The starting design was a 66-residue minibinder modelled against a bacterioferritin from Bacteroidota, a member of a family of iron-storage proteins. Its extended N-terminal segment lay between helices of the target, and its own three helices covered the neighboring surface. All structures described here, and all gains, losses and ties in binding, were computational estimates rather than measurements.

Target sequence: MAKTKTIDFLQWIGGALISGAQQNFIHAQINLQKGYTKLGNRMLEEYKEETENVTKIINRLLELGAVPQFKFEEIEIYPEVEDQLRYECKQQVESLVTLEKMITEADLDLVTDDYFIQYLKEETDHATWLKQQVGLIEAIGLQNYLAKQL

Starting binder sequence: MIIFNDFDEEQAELLIELMGEEGAIELIEFFDRIDEADGDADEAMRRRRRRKRALLKEALERRRRR

Predicted starting complex, target first:
């Protein structure tokens, strides 16, 4: 196990998570501006959880003697709620396959492993929420879904 | 939300180091299955998945030639 491998992993995850957080933040602001208050606030709650996790990643990097130097991902921004949710759902499900393999197969230190097991659960819960939103749009129709987001 | 939209060559090597060659092969097969099922209308997502798959295959080939 190399301290360098753990640092590289944390640097990668930090950038990936910040990038996802910014996508949620921007979609939240678009939705709030349109008056979809419940959805926008829920997306802001997710954003806050994401930034708390970034803080933990930064703190762990600093404990290991590294300076955070995140590589940011390009993000896709959609003006319409349905496009946002469908894209984020597919993106999250695909990302979780990669994340789970990395955490499961990586031989990281115990403190870092314990954190990422908790984090994996949080990201899985978010994927579940996204699937539920897409499922609701399909079940009750887009206009009824949007009416419930006021 | 966590985004793995783009790998560079260095990240592809790190991924194989973290998950092993068999884990990387499984991930490539997962990307193949998504592309074959192709209900995905998002061209950017498909393009990025293709690039990620290519980088992983290249990294595996480099490691096996050592």
């Amino acid at each position: 196990m190399a301290k360098t491998k753990t640092i590289d992993f944390l640097q990668w995850i930090g950038g990936a998570l910040i990038s996802g957080a910014q996508q949620n933040f921007i979609h939240a602001q678009i939705n709030l501006q349109k008056g979809y208050t419940k959805l926008g606030n829920r997306m802001l709650e997710e954003y806050k959880e994401e930034t708390e996790n970034v803080t933990k990643i930064i703190n762990r990097l600093l404990e290991l003697g590294a300076v955070p130097q995140f590589k940011f991902e390009e993000i896709e921004i959609y003006p319409e709620v349905e496009d946002q949710l469908r894209y984020e759902c597919k993106q999250q499900v695909e990302s979780l396959v990669t994340l789970e393999k990395m955490i499961t197969e990586a031989d990281l230190d115990l403190v870092t492993d314990d954190y990422f097991i908790q984090y994996l659960k949080e990201e899985t819960d978010h994927a579940t929420w996204l699937k539920q939103q897409v499922g609701l749009i399909e079940a009750i129709g887009l206009q009824n879904y949007l009416a419930k987001q006021l | 939300m966590i985004i793995f939209n783009d790998f560079d060559e260095e990240q592809a090597e790190l991924l194989i180091e973290l998950m092993g060659e068999e884990g990387a092969i499984e991930l490539i097969e997962f990307f193949d299955r998504i592309d074959e099922a192709d209900g995905d209308a998002d061209e950017a997502m498909r393009r990025r998945r293709r690039r990620k798959r290519a980088l992983l295959k290249e990294a595996l080939e480099r490691r096996r030639r050592r």

Binder residues Met1 to Phe4 occupied a groove lined by target residues including Trp12, Ile13, Ala16, Leu99, Met102 and Tyr119. The binder's first helix continued across the target's Trp12 and Met102, and its second lay against the target's Glu94, Val97 and Lys101. Basic side chains on the third helix paired with the target's Glu74, Glu76 and Glu94. Each candidate was made from, and compared with, the best design so far, termed the incumbent. Substitutions always refer to the binder.

As a result of Phe4Tyr, predicted affinity decreased. The binder's Phe4 had nestled among the target's Trp12, Ile13, Ala16, Ser95, Thr98, Leu99 and Met102. Tyrosine kept part of this environment but lost Ile13, Ala16 and Leu99. Its added hydroxyl needs both room and a hydrogen-bonding partner, and the largely nonpolar pocket probably supplied neither.

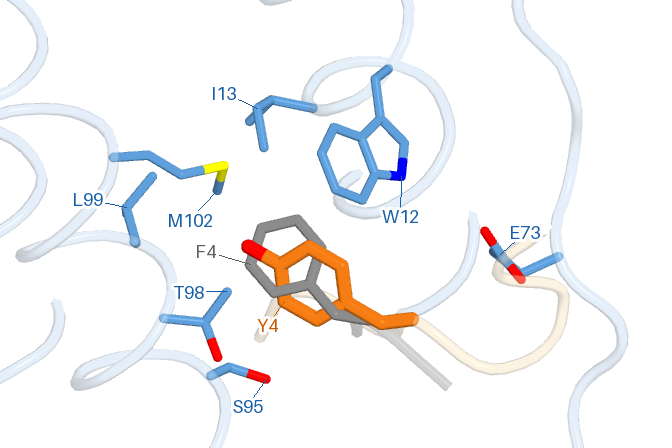
Phe4Tyr near target Trp12, Ile13, Leu99 and Met102, with the old side chain in gray, the new one in orange and target residues in blue. Throughout, dashed lines are the polar contacts of just the one model drawn; the description keeps to bonds found in a majority of the models.

The computed effect of Glu26Pro on binding was unfavorable. Glu26, in the binder's second helix, had formed a salt bridge with the target's Lys101, which proline only grazed. Proline also lacks the amide hydrogen used in helical hydrogen bonding, so both the missing charge and a strained helix may have contributed.

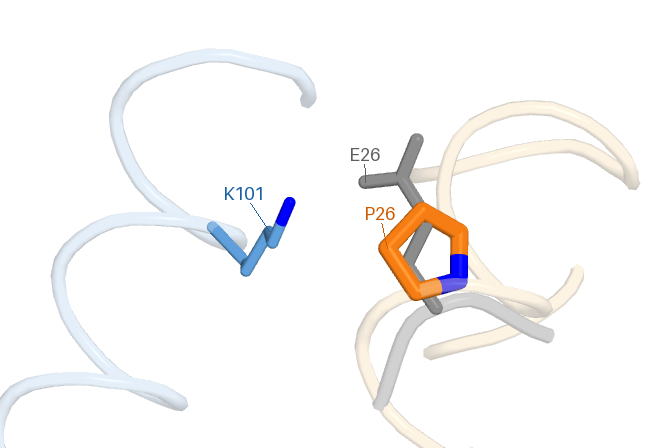
Glu26Pro beside target Lys101.

There was reason to expect that Asp40His+Lys52Leu weakened binding. The binder's Asp40, in the loop before the third helix, had paired with the target's Lys90, and its Lys52, within that helix, with the target's Glu94. Neither replacement maintained contact with the target. The loss of complementary charges was a plausible cause, although this candidate could not apportion it between the sites.

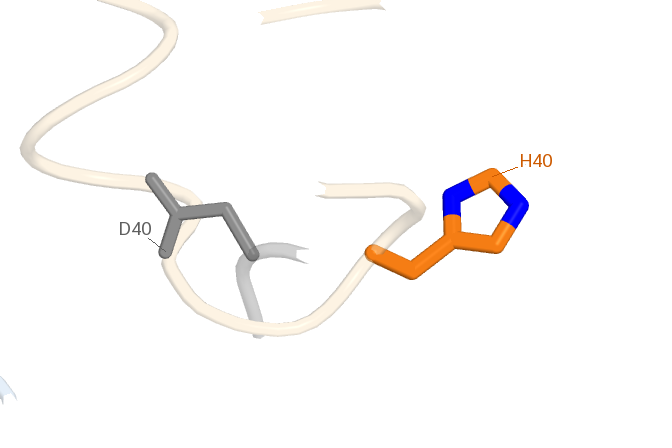
Asp40His, with the old binder laid onto the new pose and no target residue close enough to be drawn.

According to the prediction, Asp40Ser left the binder no better or worse at holding the target, and the incumbent was retained. The short, neutral serine gave up the salt bridge and scarcely reached the target's Lys90. That ion pair therefore appeared dispensable, which suggested that the preceding loss arose from Lys52Leu or from histidine being a poor fit at position 40.

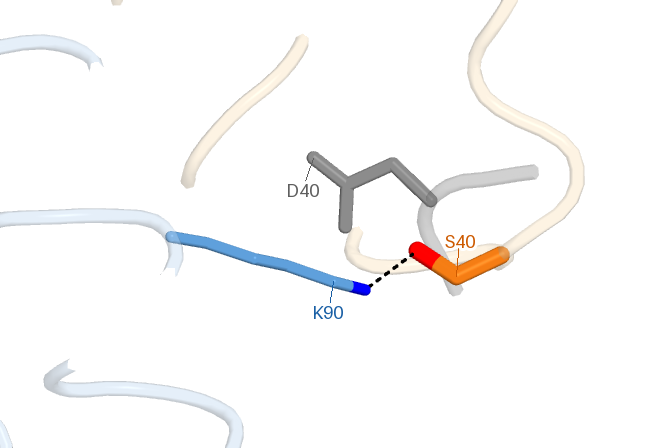
Asp40Ser beside target Lys90.

The candidate Leu15Ile+Lys52His gave a predicted loss of affinity. In the binder's first helix, Leu15 had bridged the target's Trp12 and Met102, whereas isoleucine, which branches closer to the backbone, touched only Trp12. Histidine at position 52, shorter than lysine and mostly uncharged, did not sustain contact with the target's Glu94. Either change could have accounted for the result.

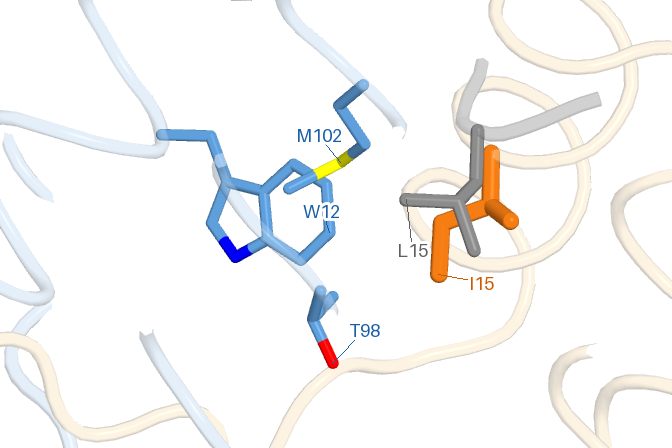
Leu15Ile with target Trp12, Thr98 and Met102.

The Glu17Pro+Lys52Leu variant was predicted to be a far weaker binder than the incumbent. The binder's Glu17 had rested against the target's Lys5, and its Lys52 had paired with the target's Glu94, but the variant could not be placed reliably on the target. Since Lys52Leu had earlier accompanied a smaller loss, proline may have added to the damage by distorting the first helix, although it was not tested alone.

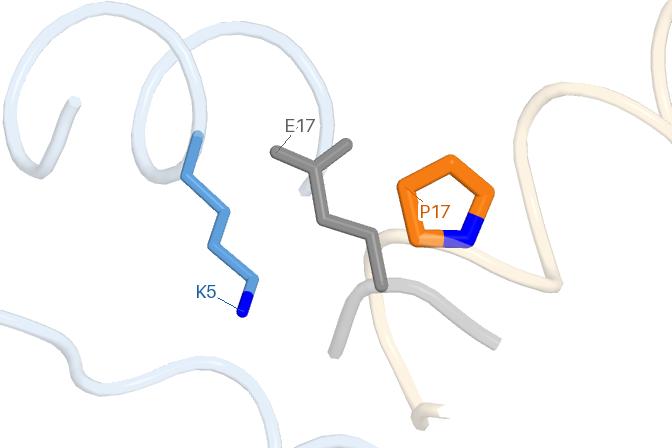
Glu17Pro beside target Lys5.

With Arg49Tyr, computed affinity fell. Arg49, in the binder's third helix, had formed a salt bridge with the target's Glu94. Tyrosine still lay against that glutamate but offered no countercharge, and the binder's Asp42 lost its contacts with the target's Tyr78 and Tyr87. Simply covering this acidic residue seemed a poor replacement for pairing with it.

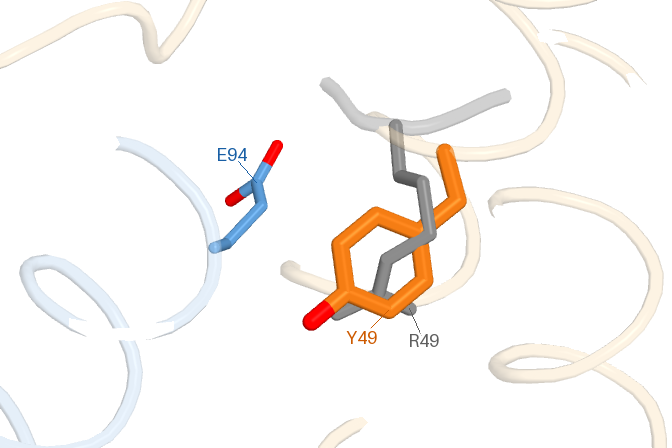
Arg49Tyr beside target Glu94.

For Arg48Val, the estimated effect on binding was adverse. From the third helix, the binder's Arg48 had reached the target's Glu74 and Glu76 through salt bridges and had hydrogen-bonded to its Tyr87. The short, nonpolar valine made no lasting contact, and the binder adopted a different pose. The arginine may thus have helped to fix the orientation of the whole binder.

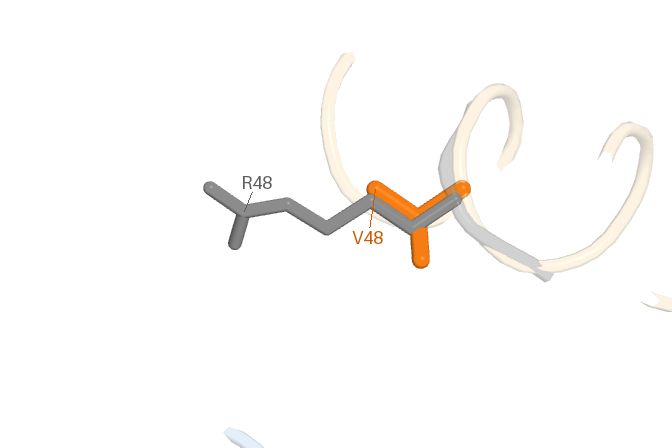
Arg48Val, with the old binder laid onto the new pose and no target residue near enough to appear.

Arg48Phe was expected to make binding much weaker. No dependable pose emerged, so the contacts of the phenylalanine could not be assessed. An aromatic ring can reproduce neither arginine's salt bridges to the target's Glu74 and Glu76 nor its hydrogen bond to Tyr87, and bulk alone was apparently of no use in this acidic patch.

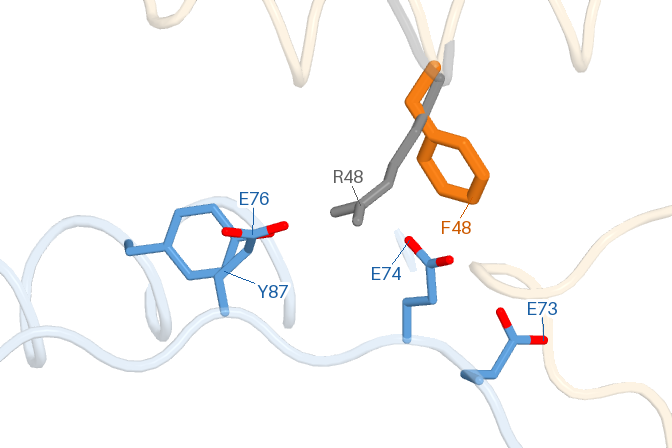
Arg48Phe laid onto the earlier design's pose, with target Glu73, Glu74, Glu76 and Tyr87.

In the prediction, Leu15Lys+Gly23Glu made the binder far worse at holding the target. The binder's Leu15 had lain on the target's Trp12 and Met102, while Gly23, in its second helix, had only brushed the target's Lys101. The position of the variant was uncertain. Placing a charge on a hydrophobic surface was a likely liability, but crowding from a side chain added at position 23 could not be excluded.

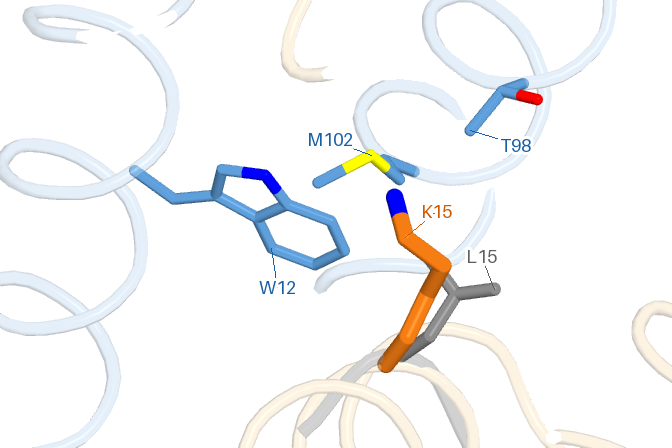
Leu15Lys laid onto the earlier design's pose, with target Trp12, Thr98 and Met102.

The candidate Ala44His reached predicted parity with the incumbent and was not carried forward. Ala44, in the binder's third helix, had been almost out of reach of the target's Glu76. Histidine made contact with it but formed no salt bridge. The site evidently had room for a larger side chain, although the extra contact brought no apparent benefit.

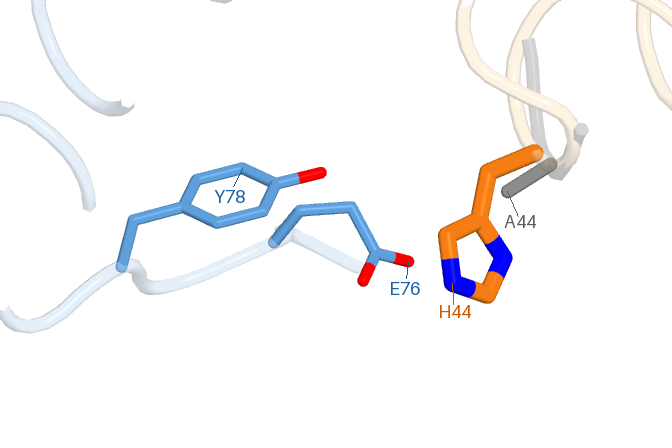
Ala44His with target Glu76 and Tyr78.

The Arg48Leu variant was modelled as a weaker binder than the incumbent. Leucine kept none of the arginine's interactions with the target's Glu74, Glu76 and Tyr87, and the binder's distant Ile2 also lost contact with the target's Leu99 and Tyr119. Taken with valine and phenylalanine, this suggested that position 48 needed a long, charged hydrogen-bond donor, which nonpolar side chains of differing size could not replace.

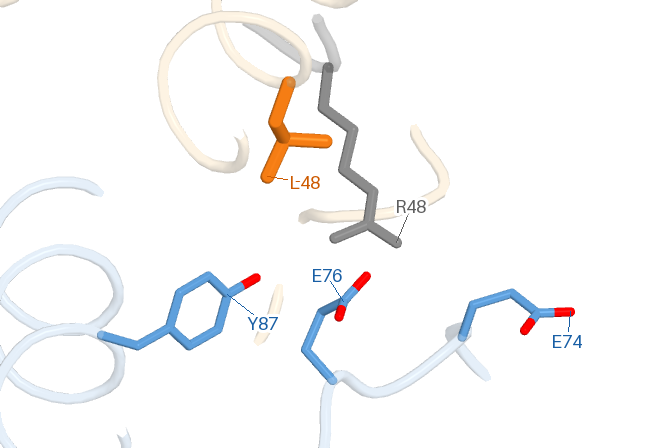
Arg48Leu with target Glu74, Glu76 and Tyr87.

Following Ile2Val+Arg49Lys, predicted affinity declined. In the groove, the smaller valine kept the target's Ala16 and Tyr119 and picked up Leu17, but lost Ile13 and Leu99, and the binder's neighboring Met1 shifted its contacts. Lysine at position 49 preserved the salt bridge to the target's Glu94. An underfilled groove was therefore the more apparent explanation, although the substitutions were not separated.

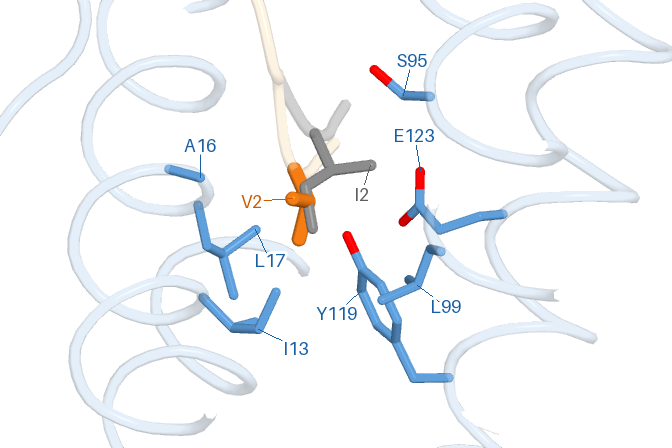
Ile2Val with target Ile13, Ala16, Leu17, Leu99 and Tyr119.

The calculated effect of Met19Ile on binding was favorable, and this candidate became the incumbent. At the end of the binder's first helix, isoleucine lay against the target's Lys101, Met102 and Glu105, just as methionine had. The contacts did not explain the gain. One possibility was that a less flexible hydrophobic side chain covered the same surface at a lower cost in conformational freedom.

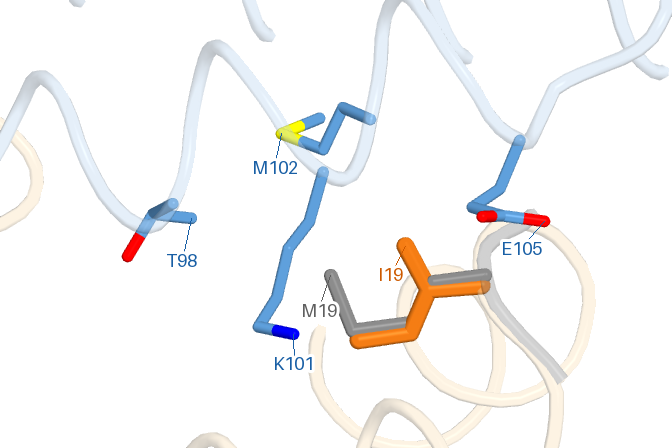
Met19Ile with target Thr98, Lys101, Met102 and Glu105.

There were grounds to expect weaker binding from Leu18Ser. In the incumbent's first helix, Leu18 had rested on the target's Lys5 and Ala106. Serine touched Phe9 and Ala106 instead, while the binder's Ile19 lost the target's Met102 and its Ile2 and Phe4 lost the target's Ile13. A small polar residue probably buried less of this surface and loosened the packing around it.

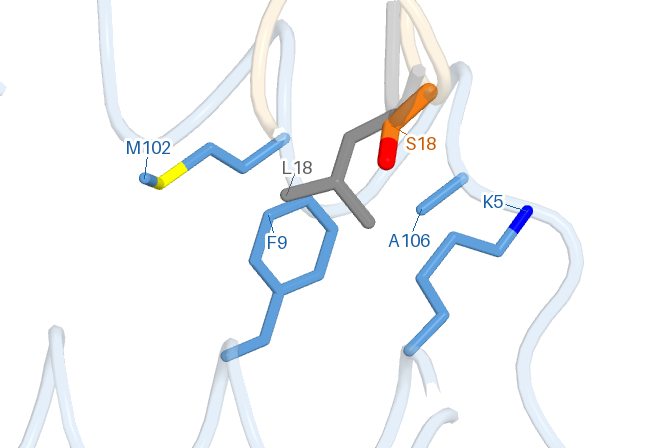
Leu18Ser with target Lys5, Phe9, Met102 and Ala106.

According to the model, Met1Ile left the binder much less able to hold the target. The binder's terminal Met1 had contacted the target's Gly20, Glu88, Gln91, Gln92 and His126, with hydrogen bonds from its backbone to Glu50 and Glu123. The variant had no well-defined placement, leaving the cause uncertain. A side chain branched next to the backbone may have fitted poorly where a long, flexible one had passed.

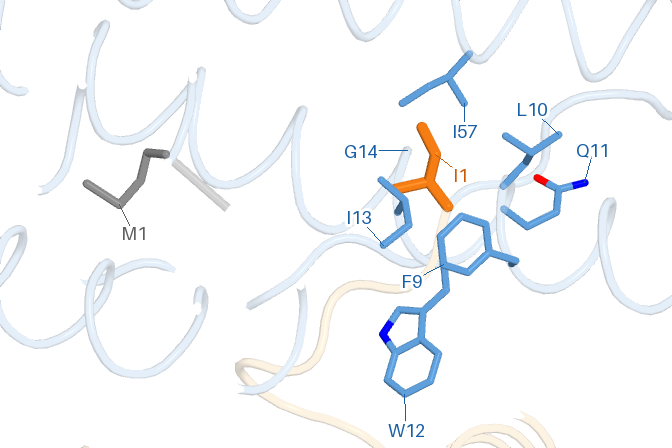
Met1Ile laid onto the earlier design's pose, with target Phe9, Leu10, Trp12, Ile13 and Ile57.

The candidate Asp42Pro gave a predicted gain in affinity and replaced the incumbent, keeping Met19Ile. In the binder loop leading into the third helix, proline gave up aspartate's hydrogen bond to the target's Tyr78 but stayed against Tyr87, and the binder's Asp38 came into contact with the target's Lys90. Proline often suits the approach to a helix and stacks well on aromatic rings. It may have stiffened this loop, while also removing a negative charge near an acidic part of the target.

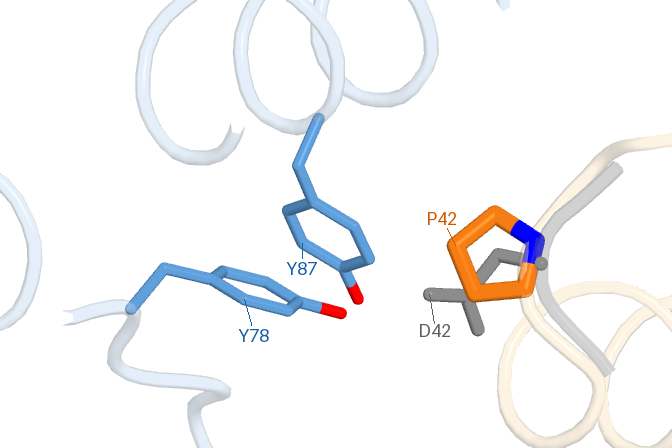
Asp42Pro with target Tyr78 and Tyr87.

The Ile3Asn variant was computed to bind far more weakly than the incumbent. The binder's Ile3 had made a main-chain hydrogen bond with the target's Ala16 and had lain against Gly20, Glu73 and Gln91. With asparagine, no trustworthy arrangement of the complex was obtained. Isoleucine favors an extended backbone and can shield hydrogen bonds from water, so a polar replacement may have unseated the N-terminal segment.

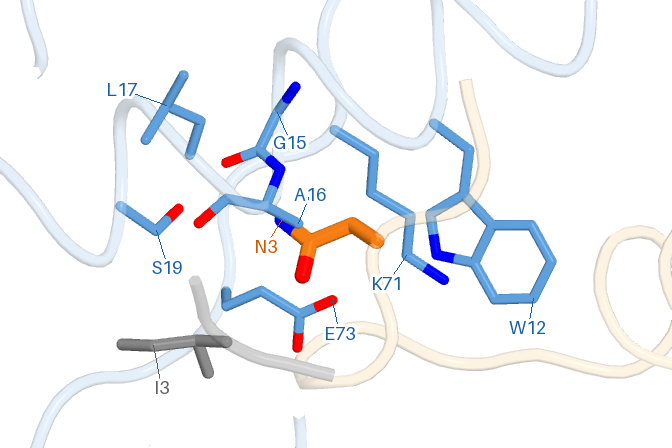
Ile3Asn laid onto the earlier design's pose, with target Ala16, Leu17, Ser19 and Glu73.

As a result of Met1Arg+Ala44Lys, predicted affinity increased, and both substitutions were kept. Arginine, long and unbranched near the backbone like methionine, stayed against the target's His126 and formed salt bridges with Glu46, Glu49, Glu122 and Glu123. Lysine at position 44 paired with the target's Glu74 and Glu76, where alanine had hardly made contact and histidine had formed no ion pair. Each put a positive charge into an acidic cluster, a plausible source of the gain, but their separate contributions were unknown.

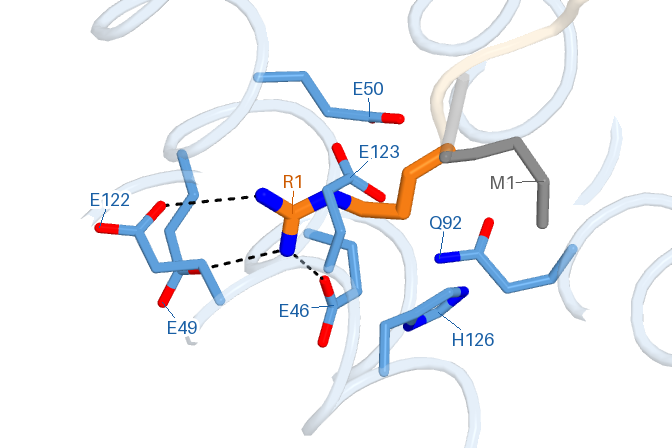
Met1Arg with target Glu46, Glu49, Glu50, Glu122, Glu123 and His126.

The best design overall was Met1Arg+Met19Ile+Asp42Pro+Ala44Lys. It was predicted to bind far better than the starting design, and its interface was modelled with confidence.

Final binder sequence: RIIFNDFDEEQAELLIELIGEEGAIELIEFFDRIDEADGDAPEKMRRRRRRKRALLKEALERRRRR

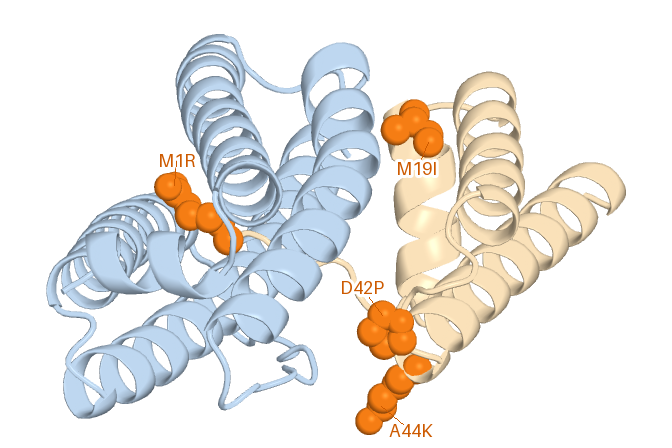
The final complex, with the target in pale blue, the binder in pale orange and the side chains that differ from the start as orange spheres.

Overall, the predictions favored a hydrophobic center flanked by positive charges. On the binder, isoleucine at positions 2 and 3 and phenylalanine at position 4 filled the groove around the target's Ile13, Ala16 and Leu99. Leucine at positions 15 and 18 and isoleucine at position 19 extended that nonpolar surface over the target's Trp12, Met102 and Ala106. Candidates that made any of these side chains smaller or more polar fared worse, though some carried a second substitution.

The target's glutamates were best met by long basic side chains. Arginine at binder position 48, facing Glu74 and Glu76, had the clearest support, followed by arginine at position 49, facing Glu94. Arginine at position 1, lysine at position 44 and lysine at position 52 were supported only by paired substitutions. Glutamate at position 26 suited the target's Lys101, whereas the charge at position 40 appeared optional. Proline was favored in the loop at position 42, against the target's Tyr87. The predictions argued against proline in the first two helices, isoleucine at position 1, polar groups in the hydrophobic groove, and uncharged replacements for the basic residues of the third helix.